# Side-chain requirements of a nanobody against a dTTP/UTP pyrophosphatase

A surface that mixes carboxylates with nonpolar side chains poses a chemical problem: a binder must cover the nonpolar groups without stripping water from charges it cannot compensate. The site examined here, formed by helices and loops of the dTTP/UTP pyrophosphatase from Deferribacterales, was of this kind. All structures and binding outcomes were computed, and none was measured.

Target sequence: MIQKIILASGSPRRRELMTRIGLNFQYVTSDIKEDLTDDPDFGHQAMRLAAMKAYNVANIYDEAYIIGADTIVVLDGVIYGKPTDAADAKNTLRALSGKQHKVITGVALVNKREGLCERFYESTDVYFRKYGDDFIDWYIETEEPFDKAGSYAIQGKGCLLVEKIEGDYDNVVGLPVSRLFQHLIKSGIRPGGLHEF

Starting nanobody sequence: EVQLVESGGGLVKPGGSLRLSCAASGFPSRYWTLAWFRQAPGKEREFVSAIGAEGSTLYADSVKGRFTISRDNAKNSLYLQMNSLRAEDTAVYYCARSLSLTAVLRRELTGYWGQGTLVTVSS

In silico complex, binder last:
């Protein structure tokens, strides 16, 4: 029996993280417009969005194991999504400067034919250095903030913003592959040659 | 590398029209505010018009009602339609990139390329 695995994300960072698991997979971008709700439980919001992405793909590939993911950046009850433009990126980076925020990734593992729907989230505390407008302008000029929740990428030049983290690093990158792996193992999905965890 | 290349300048009589173009390359222009500045001989470079990433526009008082700024994000291009041209519009026109409309007004620009395009309004 061939286990077909589909990542419901076009994110290059999530694709690289998935490659580390050592499993063959395909990826498909979701065409769904996703709105945040008024739910103050940000873990539930991230899981809901991850599940929506997974089911959108599972409706087409109903025999596959679909992995959906959604990453949000939260400070003081405010979600910081992908910046709409350079000015928005600057406002976000100013707000995060010198503060501790949370990065929360919701993950959904779905297989419609098997009746599988597992959801979880991971939360990592990220501590930013205090930096000024000159550094922000320089960082935005690199173009790295664009298409990134919170207007930064810890894997790239955005590492310069970070003093320390408490939690899963890969969660901040965009996919908590360590915890995802535990869910995959329990569902009978494992890298070739691995018999027991 | 960020490049902004102006074109469409020329000689035109008073009351005439010209359309300037600015080709942007080396960056995703849709995230940025784009602007036109001009410099007449012996004068400081001055603000003409700007258009924000969301499409909001700003015009210098001297060009309001006569000039129209626009952008085409698919082509990474900025345009300036200049109507009812006057002798005092004679200048080298430059396009520029900034974070916001407010930043443009403070002359906080990020990318500036090329020699500009000369507009001469004469007889």
């Amino acid at each position: 029996m061939i286990q077909k695995i589909i990542l419901a994300s076009g994110s290059p960072r999530r694709r690289e993280l998935m490659t580390r698991i050592g499993l063959n997979f395909q990826y498909v971008t979701s065409d769904i417009k996703e709105d945040l709700t008024d739910d103050p439980d940000f873990g539930h919001q991230a899981m809901r969005l991850a599940a929506m992405k997974a089911y959108n793909v599972a409706n087409i590939y109903d025999e596959a194991y679909i992995i959906g993911a959604d990453t949000i950046v939260v400070l003081d009850g405010v979600i910081y999504g992908k910046p709409t433009d350079a000015a928005d990126a600057k406002n976000t980076l100013r707000a995060l400067s010198g503060k501790q925020h949370k990065v929360i990734t919701g993950v959904a593992l779905v297989n419609k034919r098997e009746g599988l729907c597992e959801r979880f989230y991971e939360s990592t505390d990220v501590y930013f250095r205090k930096y000024g407008d000159d550094f922000i302008d320089w960082y935005i000029e690199t173009e790295e903030p664009f298409d990134k929740a919170g207007s930064y990428a810890i894997q790239g030049k955005g590492c310069l913003l970070v003093e320390k983290i408490e939690g899963d690093y890969d969660n901040v990158v965009g996919l908590p592959v360590s915890r995802l792996f535990q869910h995959l193992i329990k569902s009978g999905i494992r890298p070739g040659g691995l018999h027991e965890f | 590398e960020v490049q902004l290349v102006e074109s469409g300048g020329g000689l035109v009589k008073p009351g005439g029209s010209l359309r300037l173009s600015c080709a942007a390359s080396g960056f995703p222009s849709r995230y940025w505010t784009l602007a036109w500045f001009r410099q007449a001989p012996g004068k400081e470079r001055e603000f003409v018009s700007a258009i924000g990433a969301e499409g909001s526009t700003l015009y210098a008082d001297s060009v309001k009602g006569r000039f129209t700024i626009s952008r085409d994000n698919a082509k990474n291009s900025l345009y300036l339609q200049m109507n009812s041209l006057r002798a005092e519009d004679t200048a080298v026109y430059y396009c520029a990139r900034s974070l916001s409309l407010t930043a443009v007004l403070r002359r906080e620009l990020t990318g500036y390329w090329g020699q500009g395009t000369l507009v001469t309004v004469s007889s």

Residues were numbered sequentially along each chain, not by an antibody convention. In the starting model, the binder's CDR1 placed P28 against target E143, Y31 against D85 and F146, and W32 against A86, I140 and F146, while Y31 formed a backbone hydrogen bond with target A86. In CDR2, A53 rested on target D85, with the like-charged E54 nearby. In CDR3, L99 met target A86, K90 and I140, and T110 met E141. Each variant was made by mutating the current lead, initially this design, and was compared with it.

1. R30G/A53K was a predicted regression from the current lead. Binder R30 had made no lasting contact and A53 had rested on target D85, but the variant could not be placed reliably. Although a lysine beside an aspartate might seem attractive, the pair was not retained, and neither mutation could be blamed individually.

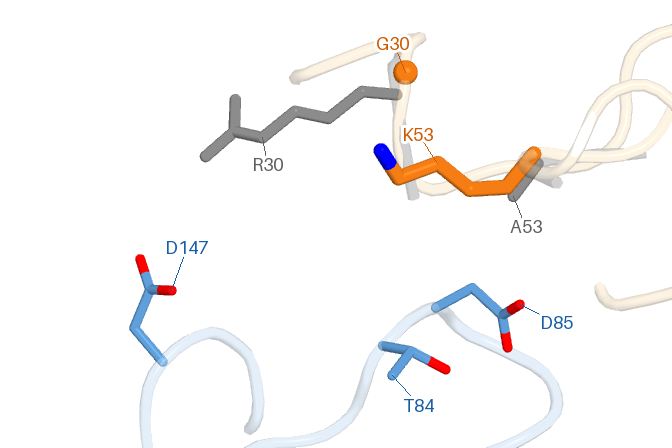
R30G/A53K overlaid on the earlier pose near target T84, D85 and D147, with old side chains gray, new ones orange and target residues blue. Here and below, any dashes link polar atoms that lie close in one sampled model; the description keeps to bonds found in a majority of the models.

2. In our computational screen, L99I was predicted to strengthen binding greatly. Isoleucine kept this CDR3 position against target A86, K90 and I140 and also reached D137. The two side chains are isomers, so the gain probably came from shape, with branching nearer the backbone suiting this helical surface. The variant became the current lead.

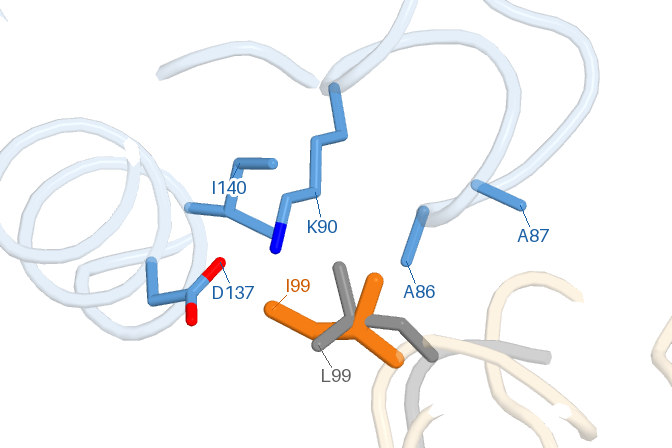
L99I with target A86, A87, K90, D137 and I140.

3. With E54D engineered into CDR2, the target was expected to find the binder an essentially unchanged partner. Glutamate had held its negative charge near target D85, whereas the shorter aspartate only grazed that residue. Any relief of repulsion was apparently too small to matter, and the lead kept E54.

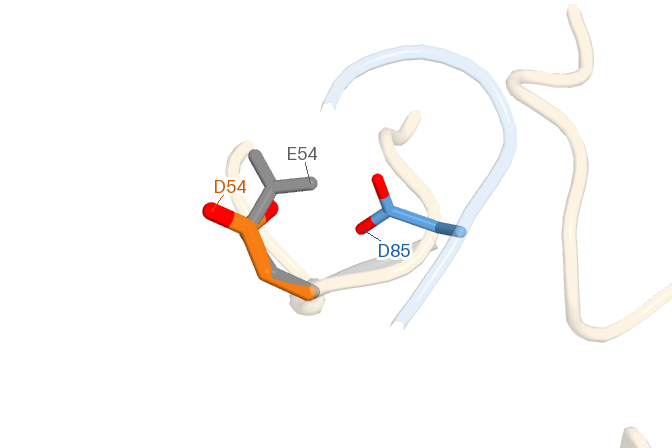
E54D beside target D85.

4. Y31F/I99L gave a large predicted regression. Binder Y31 had lain against target T84, D85 and F146, and I99 against the helices, but no dependable pose remained. Since I99L restored the original residue, this variant was simply the starting design without the Y31 hydroxyl, which suggested that the group helped to settle the interface.

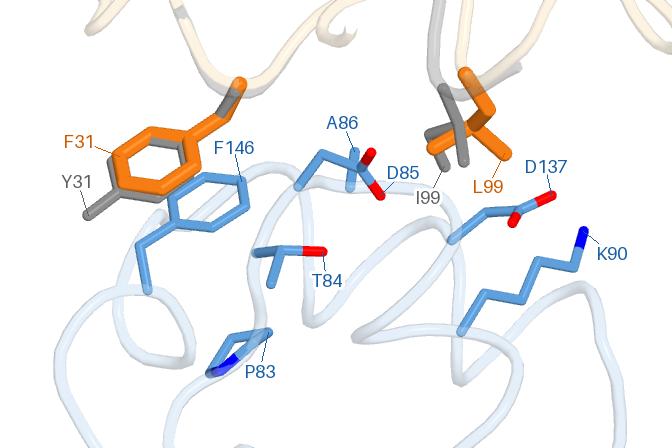
Y31F/I99L with target T84, D85, A86, K90, D137 and F146.

5. The screen predicted that G26R/T110I would strengthen binding. In CDR1, R26 brushed target E143 as glycine had, while in CDR3, I110 gave up the threonine's contact with target E141. Binder R97 gained a salt bridge to E141 and a hydrogen bond to its backbone. The benefit therefore seemed indirect and could not be assigned to either mutation. Both were carried forward.

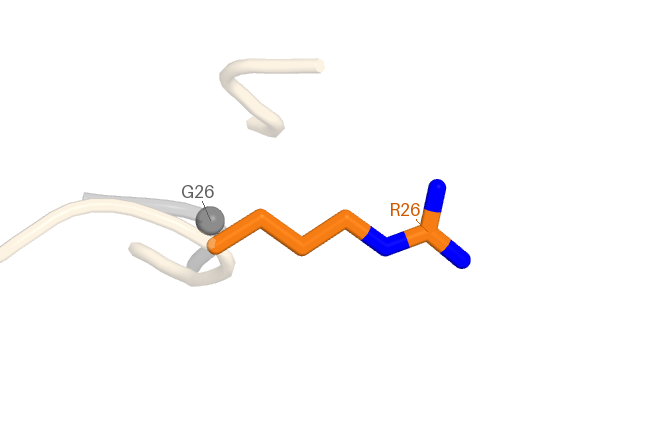
G26R, with no target residue close enough to be drawn.

6. With W32Y in CDR1, the binder was expected to be a far looser partner. Tryptophan had spanned target A86, I140, E141 and F146, whereas the tyrosine variant had no reliable placement. An aromatic ring alone was apparently insufficient, perhaps because only the broader indole could cover this patch.

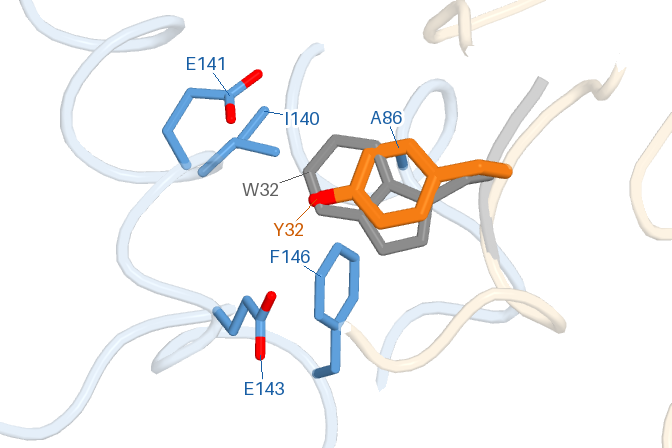
W32Y with target A86, I140, E141, E143 and F146.

7. P28N/W32E was computed to fall far behind the current lead. Binder P28 had lightly touched target E143 and F146, next to the patch covered by W32, and the variant yielded no trustworthy complex. Replacing an indole with a carboxylate among nonpolar and acidic residues was plausibly costly, although losing the proline may also have loosened CDR1.

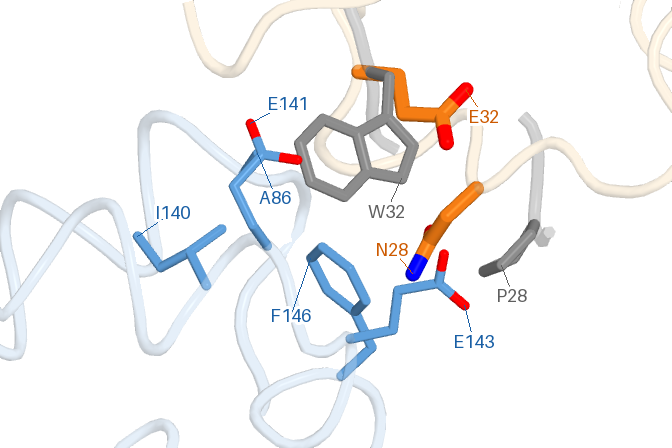
P28N/W32E overlaid on the earlier pose, with target A86, I140, E141, E143 and F146.

8. In the screen, the reversion I99L was predicted to weaken binding greatly. Leucine still met target D137 and I140, but lost the contacts with A86 and K90 and the backbone hydrogen bond to A87 that isoleucine made in this lead. The result agreed with variant 2 and again pointed to side-chain shape.

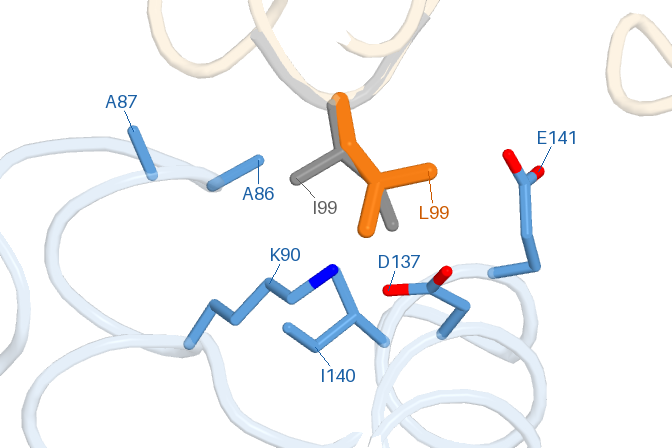
I99L with target A86, A87, K90, D137 and I140.

9. Carrying Y31H/W32L, the binder was expected to hold the target much more loosely. These adjacent CDR1 aromatics had together covered target T84, D85, A86, I140, E141 and F146. With both made smaller, no convincing pose emerged. Lost packing surface was a likely cause, though the two contributions could not be separated.

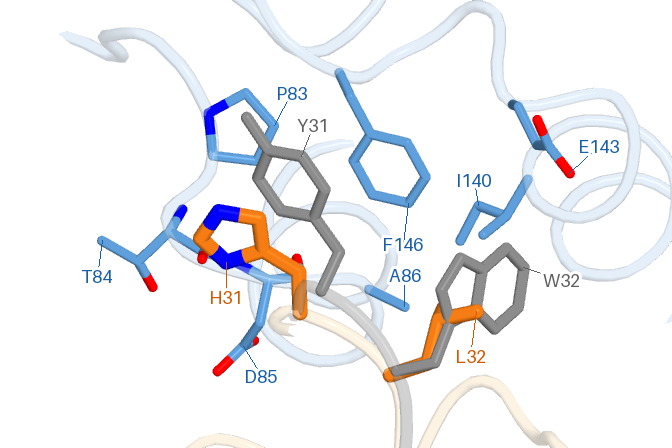
Y31H/W32L overlaid on the earlier pose, with target T84, D85, A86, I140 and F146.

10. F27L, in CDR1, was a large predicted step back. Leucine made fuller contact with target E143 than phenylalanine had, and binder W32 also came against E143, but binder R97 lost its hydrogen bond to the backbone of target E141. Since F27 had scarcely met the target, its role may have been to support the conformation of the loop.

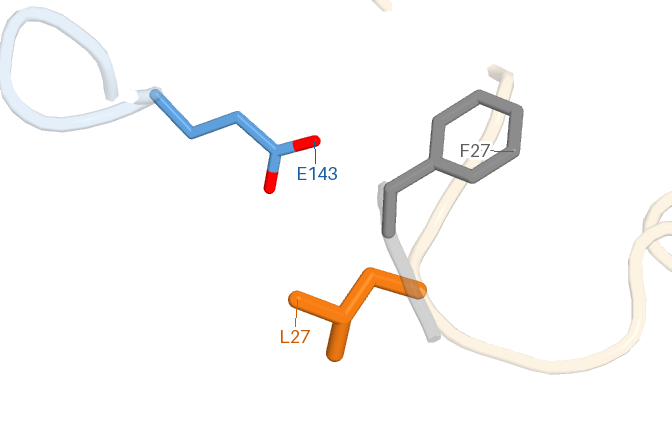
F27L beside target E143.

11. Our screen predicted that F27N would weaken binding sharply. Asparagine skimmed target E143 just as phenylalanine had, while binder W32 gained contact with E143 and binder Y112 with target E141. These contacts did not explain the loss, although both mutations at position 27 were consistent with a structural role for the ring.

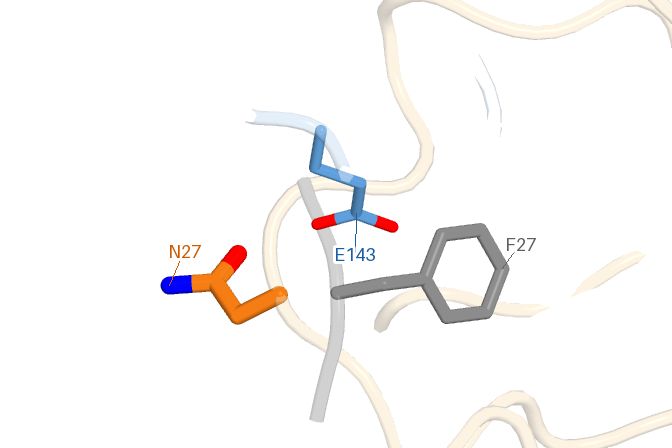
F27N beside target E143.

12. With E54D/G111K introduced, the target was expected to find the binder a tighter partner. In CDR2, D54 made no persistent contact, removing the close approach of like charges at target D85. In CDR3, K111 brought a positive charge into glancing contact with target E141, where glycine had made none. E54D alone had been neutral in an earlier lead, which hinted at a contribution from lysine, but G111K was never tested alone. Both mutations entered the current lead.

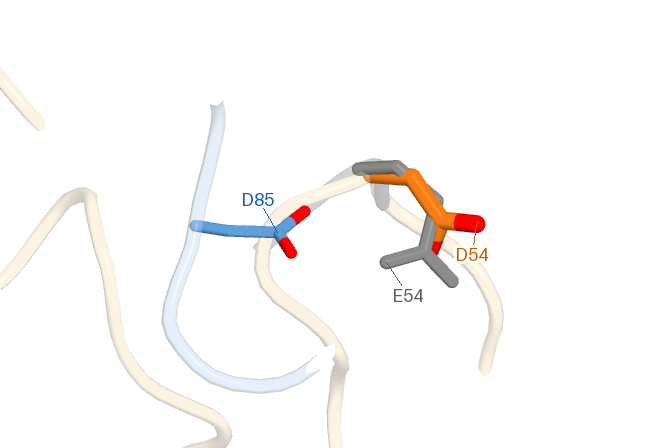
E54D with target D85.

13. I99W/Y112R, both in CDR3, gave a large predicted regression. Tryptophan kept contact with target A86, D137 and I140 and added K90, but lost the backbone hydrogen bond to A87. Binder position 112 remained marginal to target E141. Elsewhere, binder P28 settled against target E143 and F146, while binder W32 lost contact with E141 and binder R97 lost a salt bridge it had made with E143. The bulkier residue at 99 may have shifted the interface, although Y112R could also have contributed.

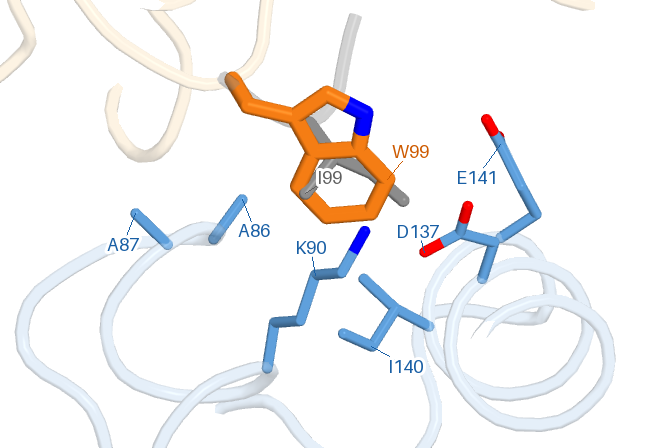
I99W with target A86, A87, K90, D137, I140 and E141.

14. In the screen, R97N/S100N was predicted to weaken binding severely. In CDR3, R97 had formed salt bridges with target E141 and E143, while S100 had only grazed A87. The variant could not be positioned with confidence. Loss of the charge pairing offered a reasonable explanation, but was not tested in isolation.

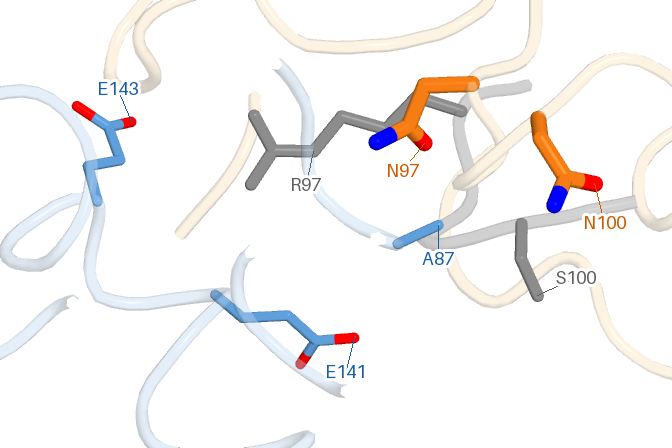
R97N/S100N with target A87, E141 and E143.

15. With A53K/R97K, the binder was expected to be a far looser partner. The contacts of binder A53 with target D85, and of binder R97 with E141 and E143, gave way to an uncertain pose. Lysine preserves the charge of arginine but lacks its reach and its forked hydrogen-bonding group. However, A53K had also appeared in the unfavorable variant 1, so either mutation might have been responsible.

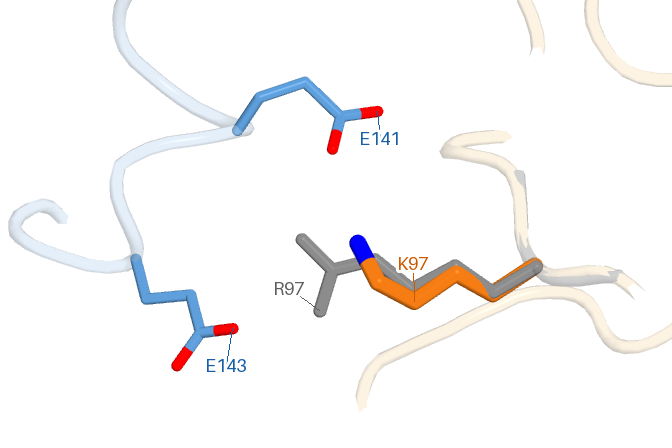
R97K overlaid on the earlier pose, with target E141 and E143.

16. A53N/S100L was modelled as a major setback. Binder A53 and S100 had lain beside target D85 and A87, respectively, and no credible complex was obtained once both were enlarged. Crowding at either position was a possible cause.

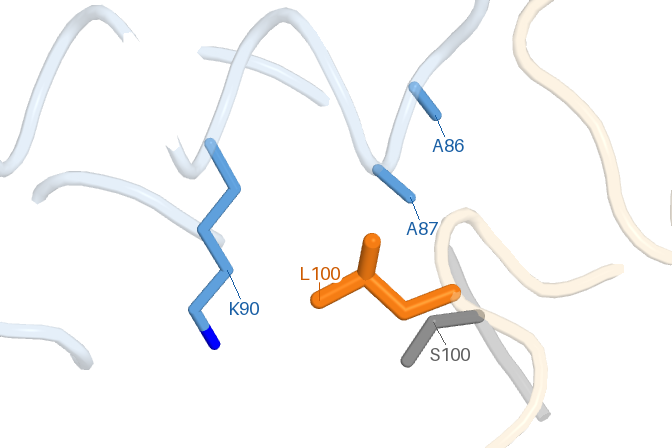
S100L overlaid on the earlier pose, with target A86, A87 and K90.

17. The screen predicted that Y31F/R97N would weaken binding greatly. The binder lost both the hydroxyl of the ring lying on target T84, D85 and F146 and the charge paired with target E141 and E143, and its placement became unreliable. Each mutation had already appeared in an unfavorable pair, so their separate costs remained unknown.

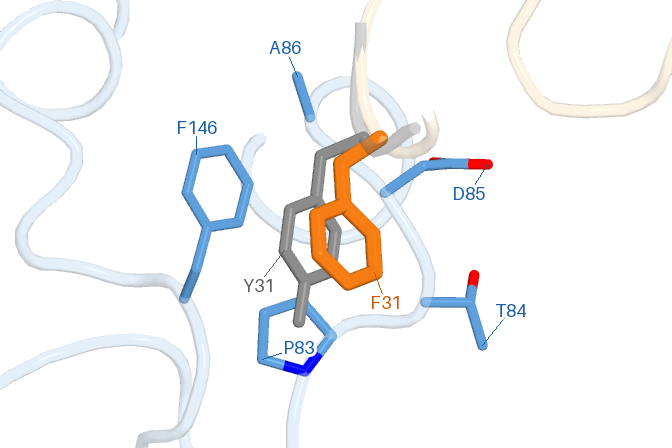
Y31F overlaid on the earlier pose, with target P83, T84, D85, A86 and F146.

18. With I99D engineered into CDR3, the target was expected to find the binder a looser partner. Aspartate kept the backbone hydrogen bond to target A87, lay against A87 and K90, and formed a salt bridge with K90, but gave up A86, D137 and I140. Binder Y31 also lost target T84, and binder R97 lost its bridge to E143. The new ion pair apparently did not repay these losses.

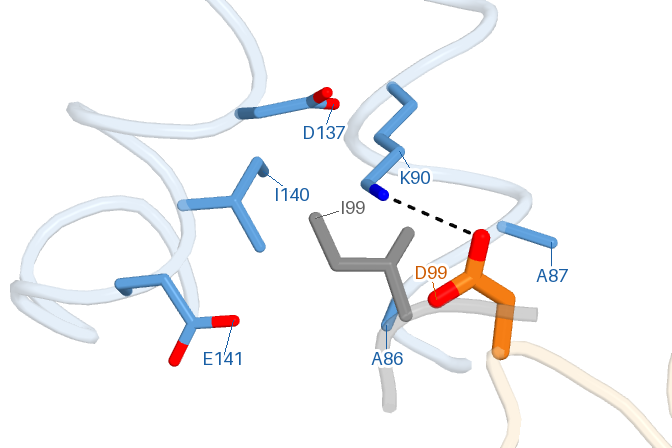
I99D with target A86, A87, K90, D137 and I140.

The best design overall was variant 12, which carried G26R/E54D/L99I/T110I/G111K. It was predicted to bind far better than the starting nanobody, and its interface was modelled with confidence.

Final sequence: EVQLVESGGGLVKPGGSLRLSCAASRFPSRYWTLAWFRQAPGKEREFVSAIGADGSTLYADSVKGRFTISRDNAKNSLYLQMNSLRAEDTAVYYCARSISLTAVLRRELIKYWGQGTLVTVSS

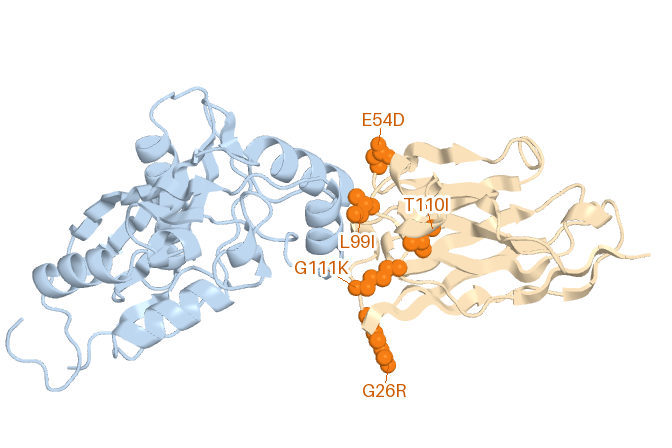
The final complex, with the target pale blue, the binder pale orange and side chains that differ from the start shown as orange spheres.

Taken together, the predictions favored an interface carried by binder positions 31, 32, 53, 97 and 99. They favored tyrosine at 31, over target T84, D85 and F146, and tryptophan at 32, across A86, I140, E141 and F146. At 99 they preferred isoleucine, which fitted against target A86, D137 and I140 while allowing a backbone hydrogen bond to A87. A small residue at 53, beside target D85, and arginine at 97, between target E141 and E143, also appeared preferable, although the evidence for these and for Y31 came from paired mutations. At the periphery, the favored pairs added positive charge near this acidic site. The changes to avoid, on these predictions, were replacing binder F27 or W32 with smaller residues, putting leucine, aspartate or probably tryptophan at 99, and, less certainly, replacing Y31 or R97 or enlarging A53 or S100.